Changes to a minibinder against a barstar domain-containing protein

The target is a barstar (barnase inhibitor) domain-containing protein from Pseudomonadota.

Target sequence: MKIAHPFRYEEELHNYHQKDAFVAVLPTGIATKSVLLEALASVLAFPAYFGSNWDALFDCLRDFSWMSEHDIVLIHPELPMLPESDLKIYLRLLRDSVLDWRPEEAHHFDVVFAKSEEETVERLLCDGW

Starting binder sequence: ESEIERLGEEVFDRLLAEIDGFGSVEELSARFRAEFWEALEAQGLTPGDLFGIFENDSEEARIKRREYFRVRNRYRRLLREALERRAQ

Modelled complex:
Amino acid sequence: MKIAHPFRYEEELHNYHQKDAFVAVLPTGIATKSVLLEALASVLAFPAYFGSNWDALFDCLRDFSWMSEHDIVLIHPELPMLPESDLKIYLRLLRDSVLDWRPEEAHHFDVVFAKSEEETVERLLCDGW
Amino acid sequence: ESEIERLGEEVFDRLLAEIDGFGSVEELSARFRAEFWEALEAQGLTPGDLFGIFENDSEEARIKRREYFRVRNRYRRLLREALERRAQ
Repeated sequence: MKIAHPFRYEEELHNYHQKDAFVAVLPTGIATKSVLLEALASVLAFPAYFGSNWDALFDCLRDFSWMSEHDIVLIHPELPMLPESDLKIYLRLLRDSVLDWRPEEAHHFDVVFAKSEEETVERLLCDGW
Repeated sequence: ESEIERLGEEVFDRLLAEIDGFGSVEELSARFRAEFWEALEAQGLTPGDLFGIFENDSEEARIKRREYFRVRNRYRRLLREALERRAQ
């Protein structure tokens, strides 16, 4: 059962534009958890105290106090090529990060994937109930 | 009202009463985080399992994690706003 749609899916990511938003685009070719975490820290400008683990990532995605923009958008040109167990953790983490921001808080977080990957993302997100 | 929220409010009230003693948002935010963590620890509510929760994701753990971050963000925001108003 899906109550909300946490992620957006777009056919043309290279032309993505959103007025007044901070748009972060992940590089392609991410194949390990450590490279993923480093890339996220770079494109989202995480503070130097970032601990490079899943919990630290969630802390930052629920924080954004270093950002002046209200809307923050993370774009995945392709899914990271992680082991499925890590990818499931990452997707759940992103889902919770997107859905946990309340309208009255300082920020709003959106996550975007390529349309061609929607089926895979949704399967992995709902797997393991 | 959860105990996590109650503890967050207690730390907030204490730091708000001391607001004139802080010179920066960074100092105030660091103090809130430290005292909130200590208050949780004293009640056996530390999110010690929070920072490993995604590997053993249970609904109870997700609820506690969500609540911890919402409380932290709310009171850090309110303290920052109070400090900025003092400067006016």

All structures and binding effects described here are computed, and none is measured.

Trial 1 makes p.Arg72Lys in binder helix 3, where the arginine forms a salt bridge with target Asp59. The predicted call: worse. The variant cannot be placed reliably on the target. Lysine keeps the charge, so arginine's reach or its broad guanidinium group probably matters. The starting binder remains the working design.

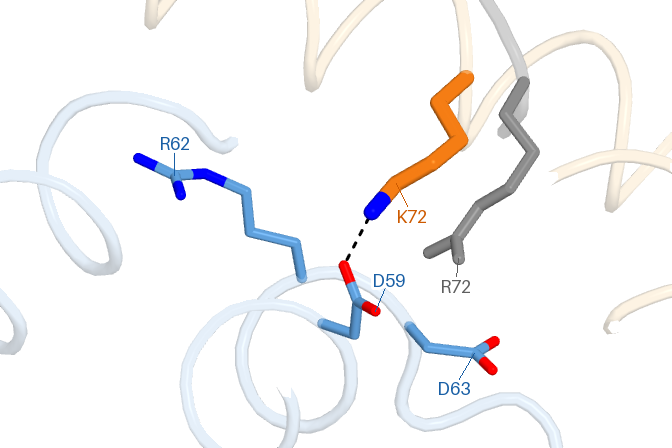
The p.Arg72Lys change, with the old side chain in gray, the new one in orange, and target Asp59, Arg62 and Asp63 in blue. Each close-up shows one of several predicted models, with close polar atoms joined by dashes; the text follows the consensus of the predictions, so the two can differ.

Trial 2 makes p.Phe69Tyr in helix 3, whose ring rests against target Phe58, Asp59 and Arg62. Judged against the working design, the change improves predicted binding and is kept. Tyrosine preserves the packing and adds a hydrogen bond to target Asp59, the likely source of the gain.

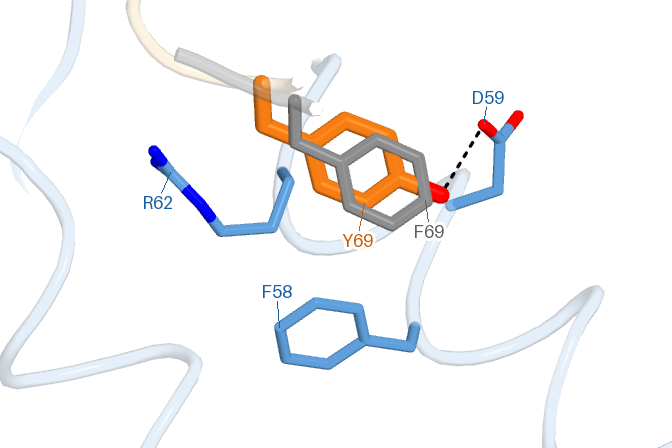
p.Phe69Tyr beside target Phe58, Asp59 and Arg62.

Trial 3 makes p.Arg33Val + p.Arg72Tyr. Binder Arg33, in helix 2, pairs with target Asp59 and Asp63, while binder Arg72 pairs with target Asp59 and hydrogen-bonds to the target Arg62 backbone. The variant is predicted to bind far worse and is dropped. No dependable complex emerges, plausibly because two positive charges facing an acidic patch are gone.

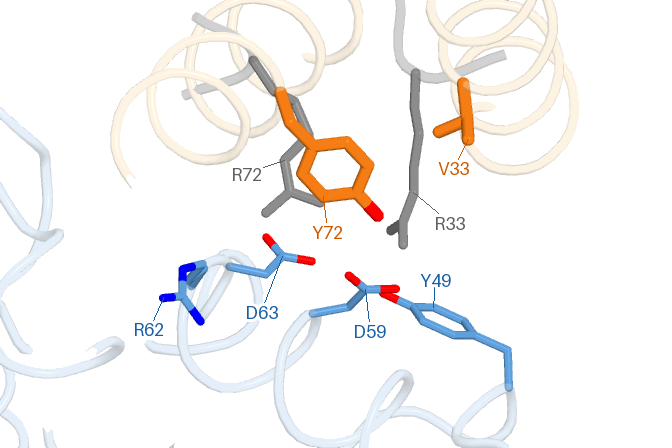
p.Arg33Val + p.Arg72Tyr with target Tyr49, Asp59, Arg62 and Asp63.

Trial 4 makes p.Arg70Met in helix 3. The arginine hydrogen-bonds to the target Asp100 backbone and lies near the like charges of target Arg62 and Arg102, touching the latter. Predicted binding stays level, and the change is not kept. Methionine still touches target Arg102, while binder Arg33 loses its bridge to target Asp59. Reduced repulsion may offset the lost bonds.

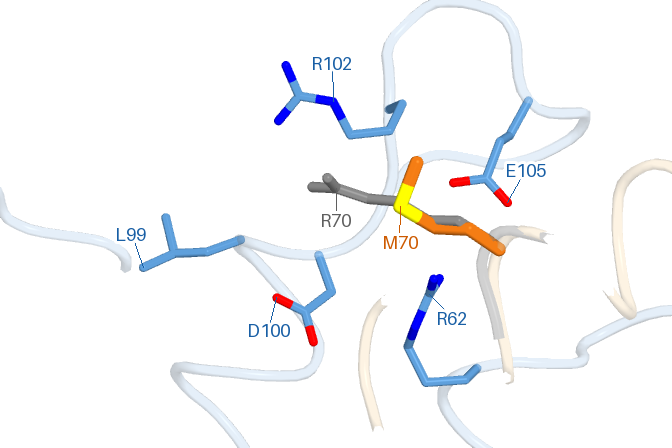
p.Arg70Met with target Arg62, Asp100 and Arg102.

Trial 5 makes p.Arg66Val + p.Arg70Gly, replacing that same arginine and a helix 3 neighbor that leans on target Asp100. The predicted call: no real difference, so the working design stands. Binder Val66 meets target Asp100 and Arg102, Gly70 grazes target Arg62 and Glu105, and binder Arg65 gains a salt bridge to target Asp100. Neither replaced arginine seems essential.

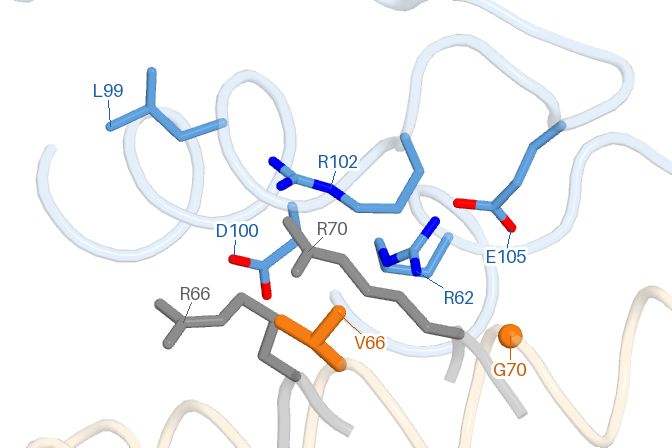
p.Arg66Val + p.Arg70Gly with target Arg62, Asp100, Arg102 and Glu105.

Trial 6 makes p.Ser29Lys + p.Asp57Pro. The helix 2 serine has no lasting target contact, while the loop aspartate pairs with target Arg92 but sits near negatively charged target Asp96. Judged against the working design, the pair improves predicted binding and is carried forward. The lysine hydrogen-bonds to target Ser65, and the proline makes no regular contact. The new bond, less repulsion or a stiffer loop could each contribute.

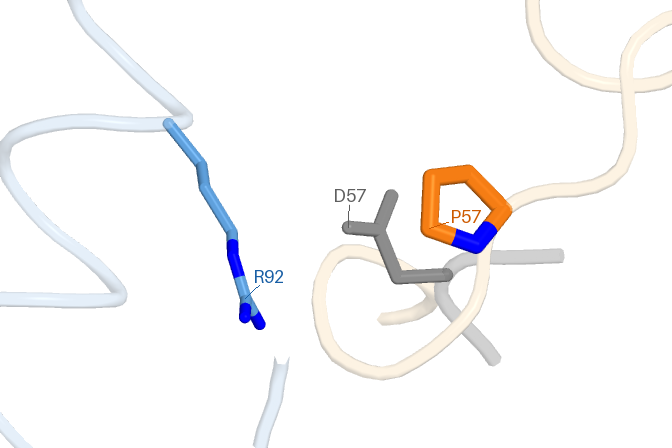
p.Asp57Pro beside target Arg92.

Trial 7 makes p.Tyr69Lys + p.Arg72Tyr. The tyrosine covers target Phe58, Asp59 and Arg62, and the arginine engages target Asp59, Arg62 and Asp63. The variant is expected to bind far worse and is set aside. Its placement is uncertain, suggesting that the ring and the positive charge cannot simply trade places.

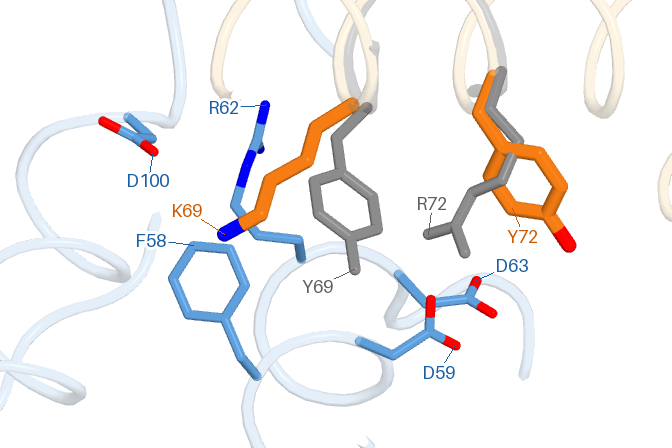
p.Tyr69Lys + p.Arg72Tyr, overlaid on the earlier design's pose, with target Phe58, Asp59, Arg62 and Asp63.

Trial 8 makes p.Glu41Ala + p.Ala61Ile, in helices 2 and 3, where neither residue consistently touches the target. Predicted binding drops sharply, and the pair is discarded. The variant finds no convincing position on the target. Interface contacts do not explain this loss.

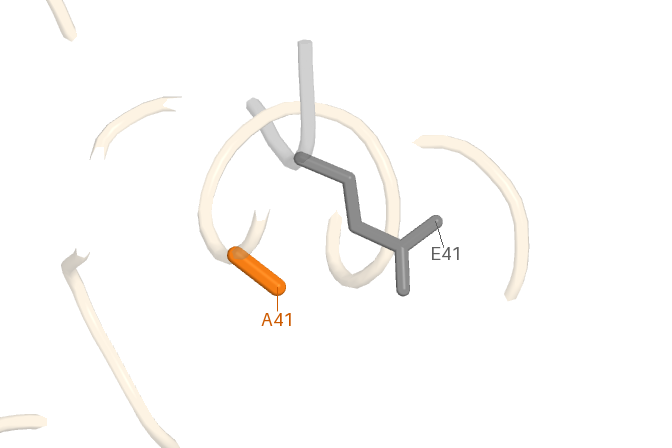
p.Glu41Ala, with no target residue near enough to draw.

Trial 9 makes p.Phe54Tyr in the binder loop, where the ring lies against target Phe58 and Leu93. The predicted call: about the same, so phenylalanine stays. Tyrosine instead meets target Trp54 and Ile89 and hydrogen-bonds to target Asp55, apparently exchanging one set of contacts for another of similar worth.

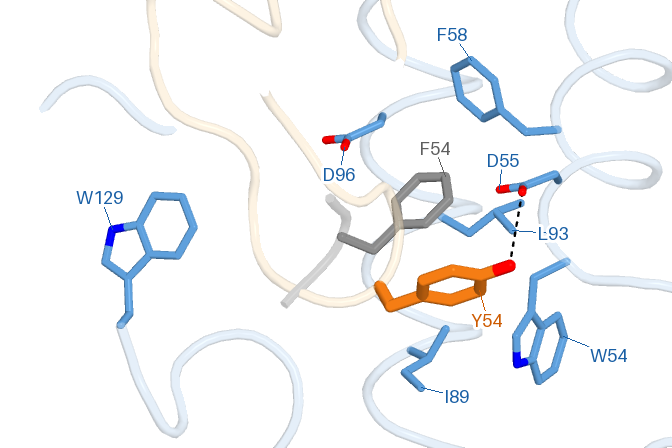
p.Phe54Tyr among target Trp54, Asp55, Phe58, Ile89 and Leu93.

Trial 10 makes p.Gly52Phe at a loop residue whose backbone hydrogen-bonds to target Asp55. Judged against the working design, it greatly diminishes predicted binding and is rejected. No reliable bound arrangement appears. The loop may need glycine's backbone freedom, or may lack room for a ring.

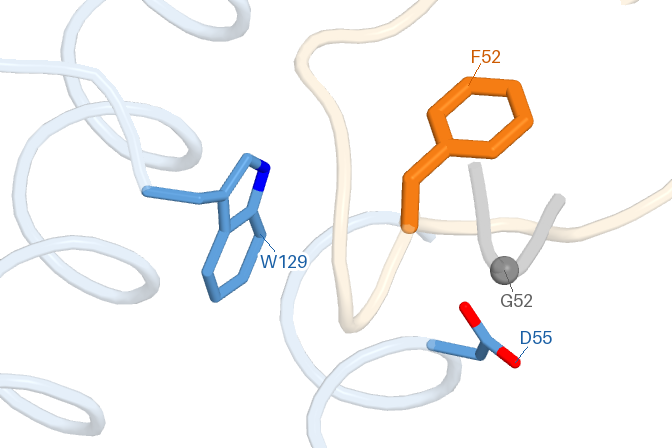
p.Gly52Phe, overlaid on the earlier design's pose, with target Asp55 and Trp129.

Trial 11 makes p.Glu26Lys + p.Lys29Arg in helix 2. The glutamate brushes target Tyr49, and the lysine hydrogen-bonds to target Ser65. The variant is predicted to bind about equally and is not adopted. Binder Arg29 keeps that bond and adds a salt bridge to target Asp63, while Lys26 finds no stable partner. An extra bridge here may be worth little.

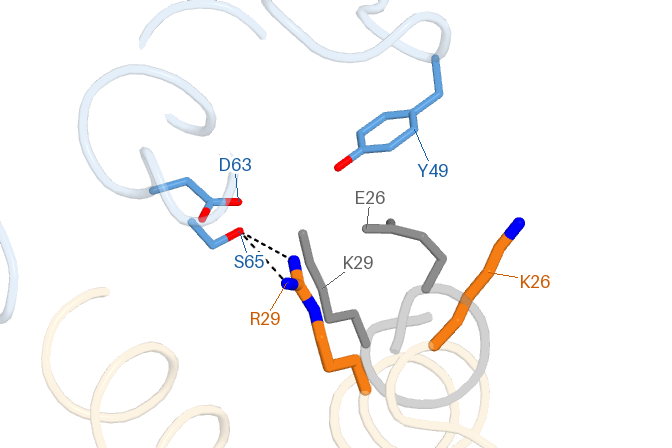
p.Glu26Lys + p.Lys29Arg with target Tyr49, Asp63 and Ser65.

Trial 12 makes p.Arg72Pro, replacing the arginine that bonds to target Asp59 and the Arg62 backbone and rests on target Asp63. Modelled binding drops steeply, so arginine stays. The complex is left poorly defined. Proline cannot supply those bonds and probably also distorts helix 3.

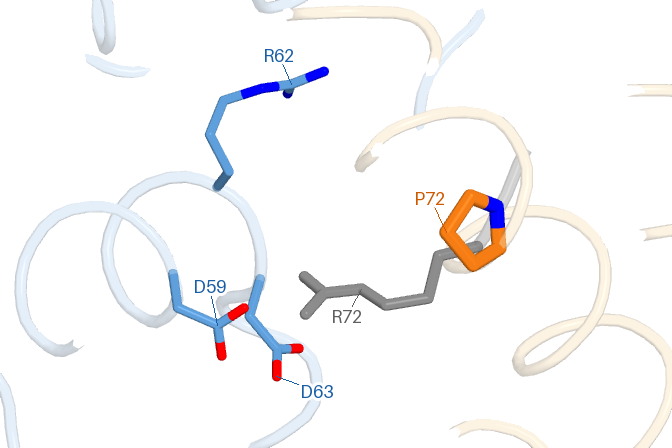
p.Arg72Pro, overlaid on the earlier design's pose, with target Asp59, Arg62 and Asp63.

Trial 13 makes p.Arg72Ile, at the same contact with target Asp59, Arg62 and Asp63. The predicted call: far worse, and the change is dropped. Isoleucine makes no sustained target contact, presumably being too short and nonpolar for this charged surface.

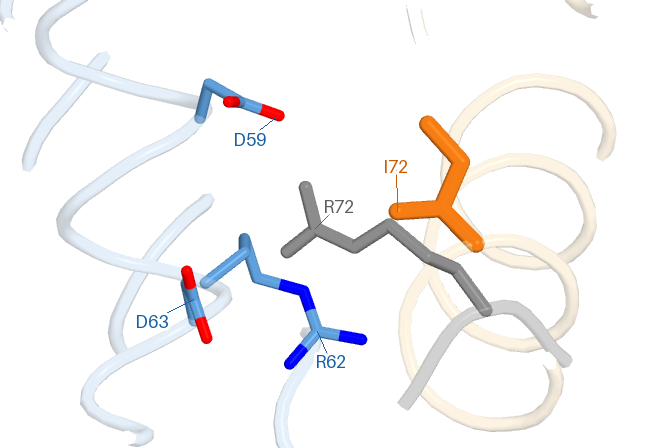
p.Arg72Ile with target Asp59, Arg62 and Asp63.

Trial 14 makes p.Arg62Glu + p.Arg72Val in helix 3. The binder's own Arg62 lies near positively charged target Arg95, and its Arg72 bridges to target Asp59. Judged against the working design, the pair gives much weaker predicted binding and is not kept. No trustworthy placement results. Losing binder Arg72 is a likely cause, which leaves the effect of the charge reversal unknown.

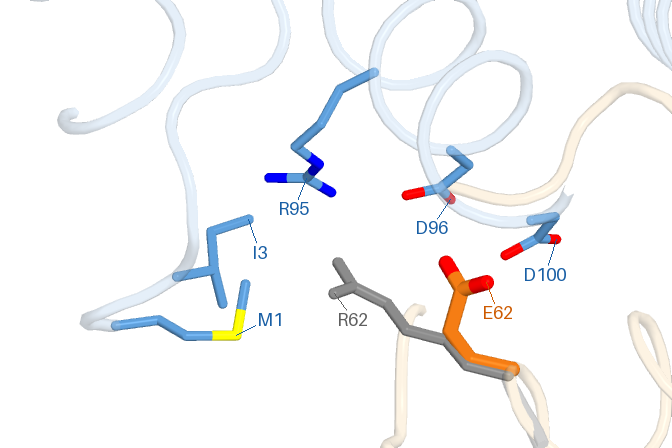
p.Arg62Glu, overlaid on the earlier design's pose, with target Arg95, Asp96 and Asp100.

Trial 15 makes p.Phe54Trp at the loop ring that contacts target Phe58 and Leu93. The variant is predicted to bind better and becomes the working design. Tryptophan retains both contacts, reaches target Trp54 and Ile89, hydrogen-bonds to target Asp55, and bonds through its backbone to target Arg92. Binder Phe51 also settles against target Asp55. The larger indole seems to combine what phenylalanine and tyrosine each offer separately.

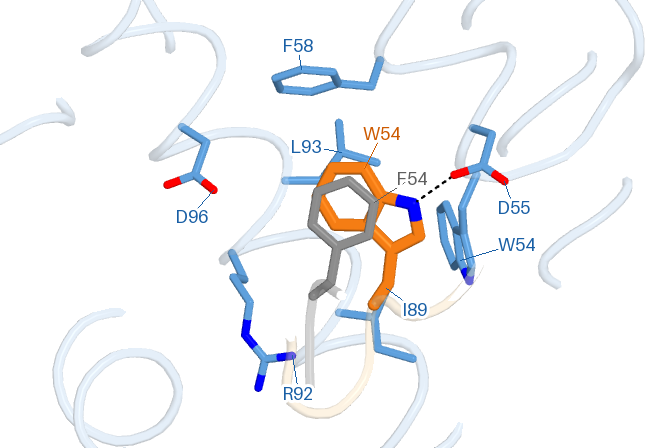
p.Phe54Trp among target Trp54, Asp55, Phe58, Ile89, Arg92 and Leu93.

Trial 16 makes p.Leu50Ile + p.Ile63Ala, in the loop and helix 3, at residues with no persistent target contact. Predicted binding rises, and both changes are kept. Binder Ile50 only skims target Asp55, and Ala63 stays out of the interface. Binder Arg66 gains a salt bridge to target Asp100, while the loop gives up contacts with target Arg92. The benefit may be indirect, as the contacts offer no clear explanation.

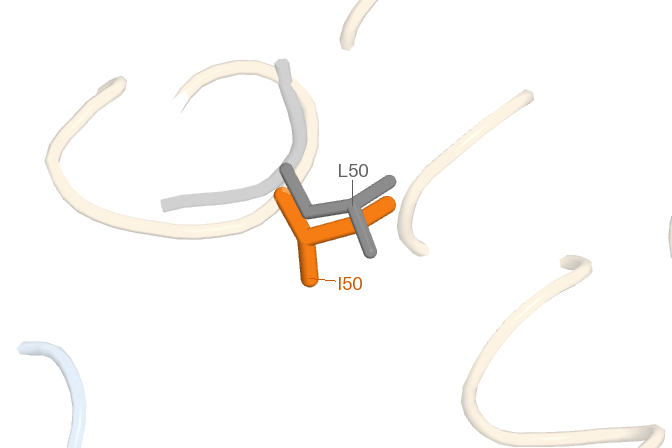
p.Leu50Ile, with no target residue near enough to draw.

Trial 17 makes p.Trp54Met + p.Asn73Gln. The tryptophan spans the hydrophobic patch around target Phe58, and the helix 3 asparagine hydrogen-bonds to target Glu105 and the target Arg62 backbone. The predicted call: far worse, so neither is retained. Methionine keeps only target Trp54 and Ile89, glutamine keeps only the backbone bond, and binder Phe51 and Gly52 let go of target Asp55. Either change could contribute.

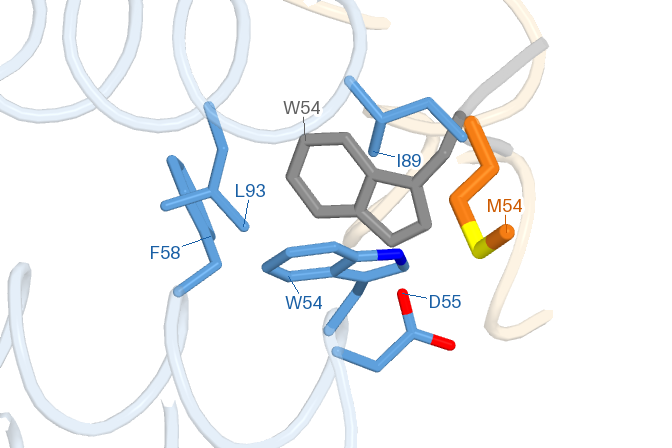
p.Trp54Met among target Trp54, Asp55, Phe58, Ile89 and Leu93.

Trial 18 makes p.Asn73Gln alone, at the residue linking target Arg62 and Glu105. Judged against the working design, it strongly diminishes predicted binding and is dropped. Glutamine holds the backbone bond and touches target Trp101, but loses target Glu105, and binder Gly52 again loses target Asp55. One extra methylene seems to upset a close polar fit. That could account for the previous result, leaving methionine's own effect unresolved.

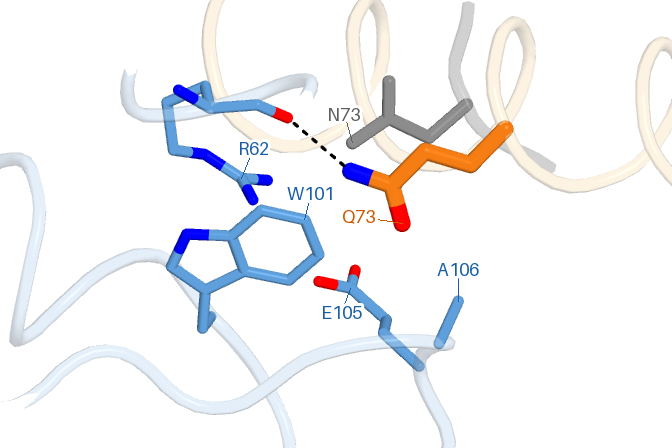
p.Asn73Gln with target Arg62, Trp101 and Glu105.

Trial 19 makes p.Tyr69Ile + p.Asn73Thr, replacing the ring over target Phe58, Asp59 and Arg62 and the amide bonded to target Arg62 and Glu105. Computed binding falls heavily, and the working design is unchanged. The variant has no well-defined bound position. Both replacements are beta-branched, which may strain the helix as well as remove contacts.

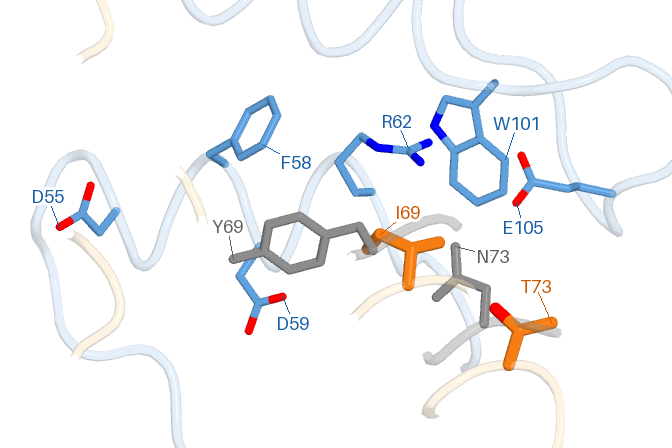
p.Tyr69Ile + p.Asn73Thr with target Phe58, Asp59, Arg62 and Glu105.

The best design overall comes from trial 16 and is predicted to bind far better than the start, with a confidently modelled interface. It carries p.Ser29Lys + p.Leu50Ile + p.Phe54Trp + p.Asp57Pro + p.Ile63Ala + p.Phe69Tyr.

Final binder sequence: ESEIERLGEEVFDRLLAEIDGFGSVEELKARFRAEFWEALEAQGLTPGDIFGIWENPSEEARAKRREYYRVRNRYRRLLREALERRAQ

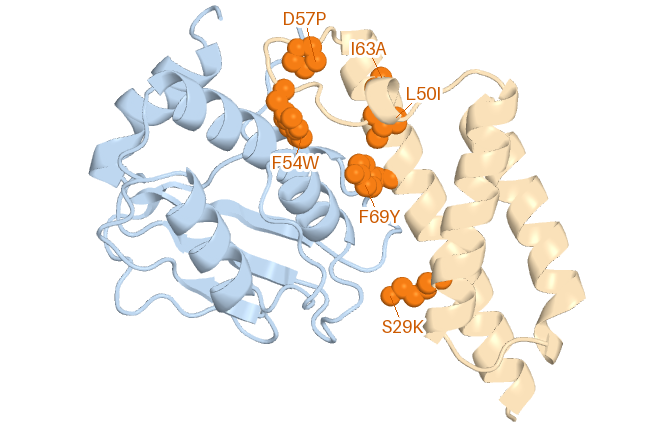
The final complex, with the target in pale blue, the binder in pale orange, and side chains that differ from the start as orange spheres.

Against this target, the predictions favor a positively charged helix 3 facing the acidic surface, with binder Arg65, Arg66, Arg72 and Arg76 meeting target Asp96, Asp100, Asp59 and Asp63 respectively. Binder position 72 calls for arginine, since even lysine falls short, whereas Arg66 and Arg70 appear replaceable, and Arg65 and Arg76 are untested. On the same helix, tyrosine is preferred at 69, although its added hydrogen bond does not persist in the final model, and the short amide of asparagine at 73.

In the binder loop, the predictions favor tryptophan at 54 to cover target Trp54, Phe58, Ile89 and Leu93, and glycine at 52 beside target Asp55. They argue against replacing binder Arg72, lengthening Asn73 or adding bulk at Gly52, and against assuming that changes away from the interface are harmless.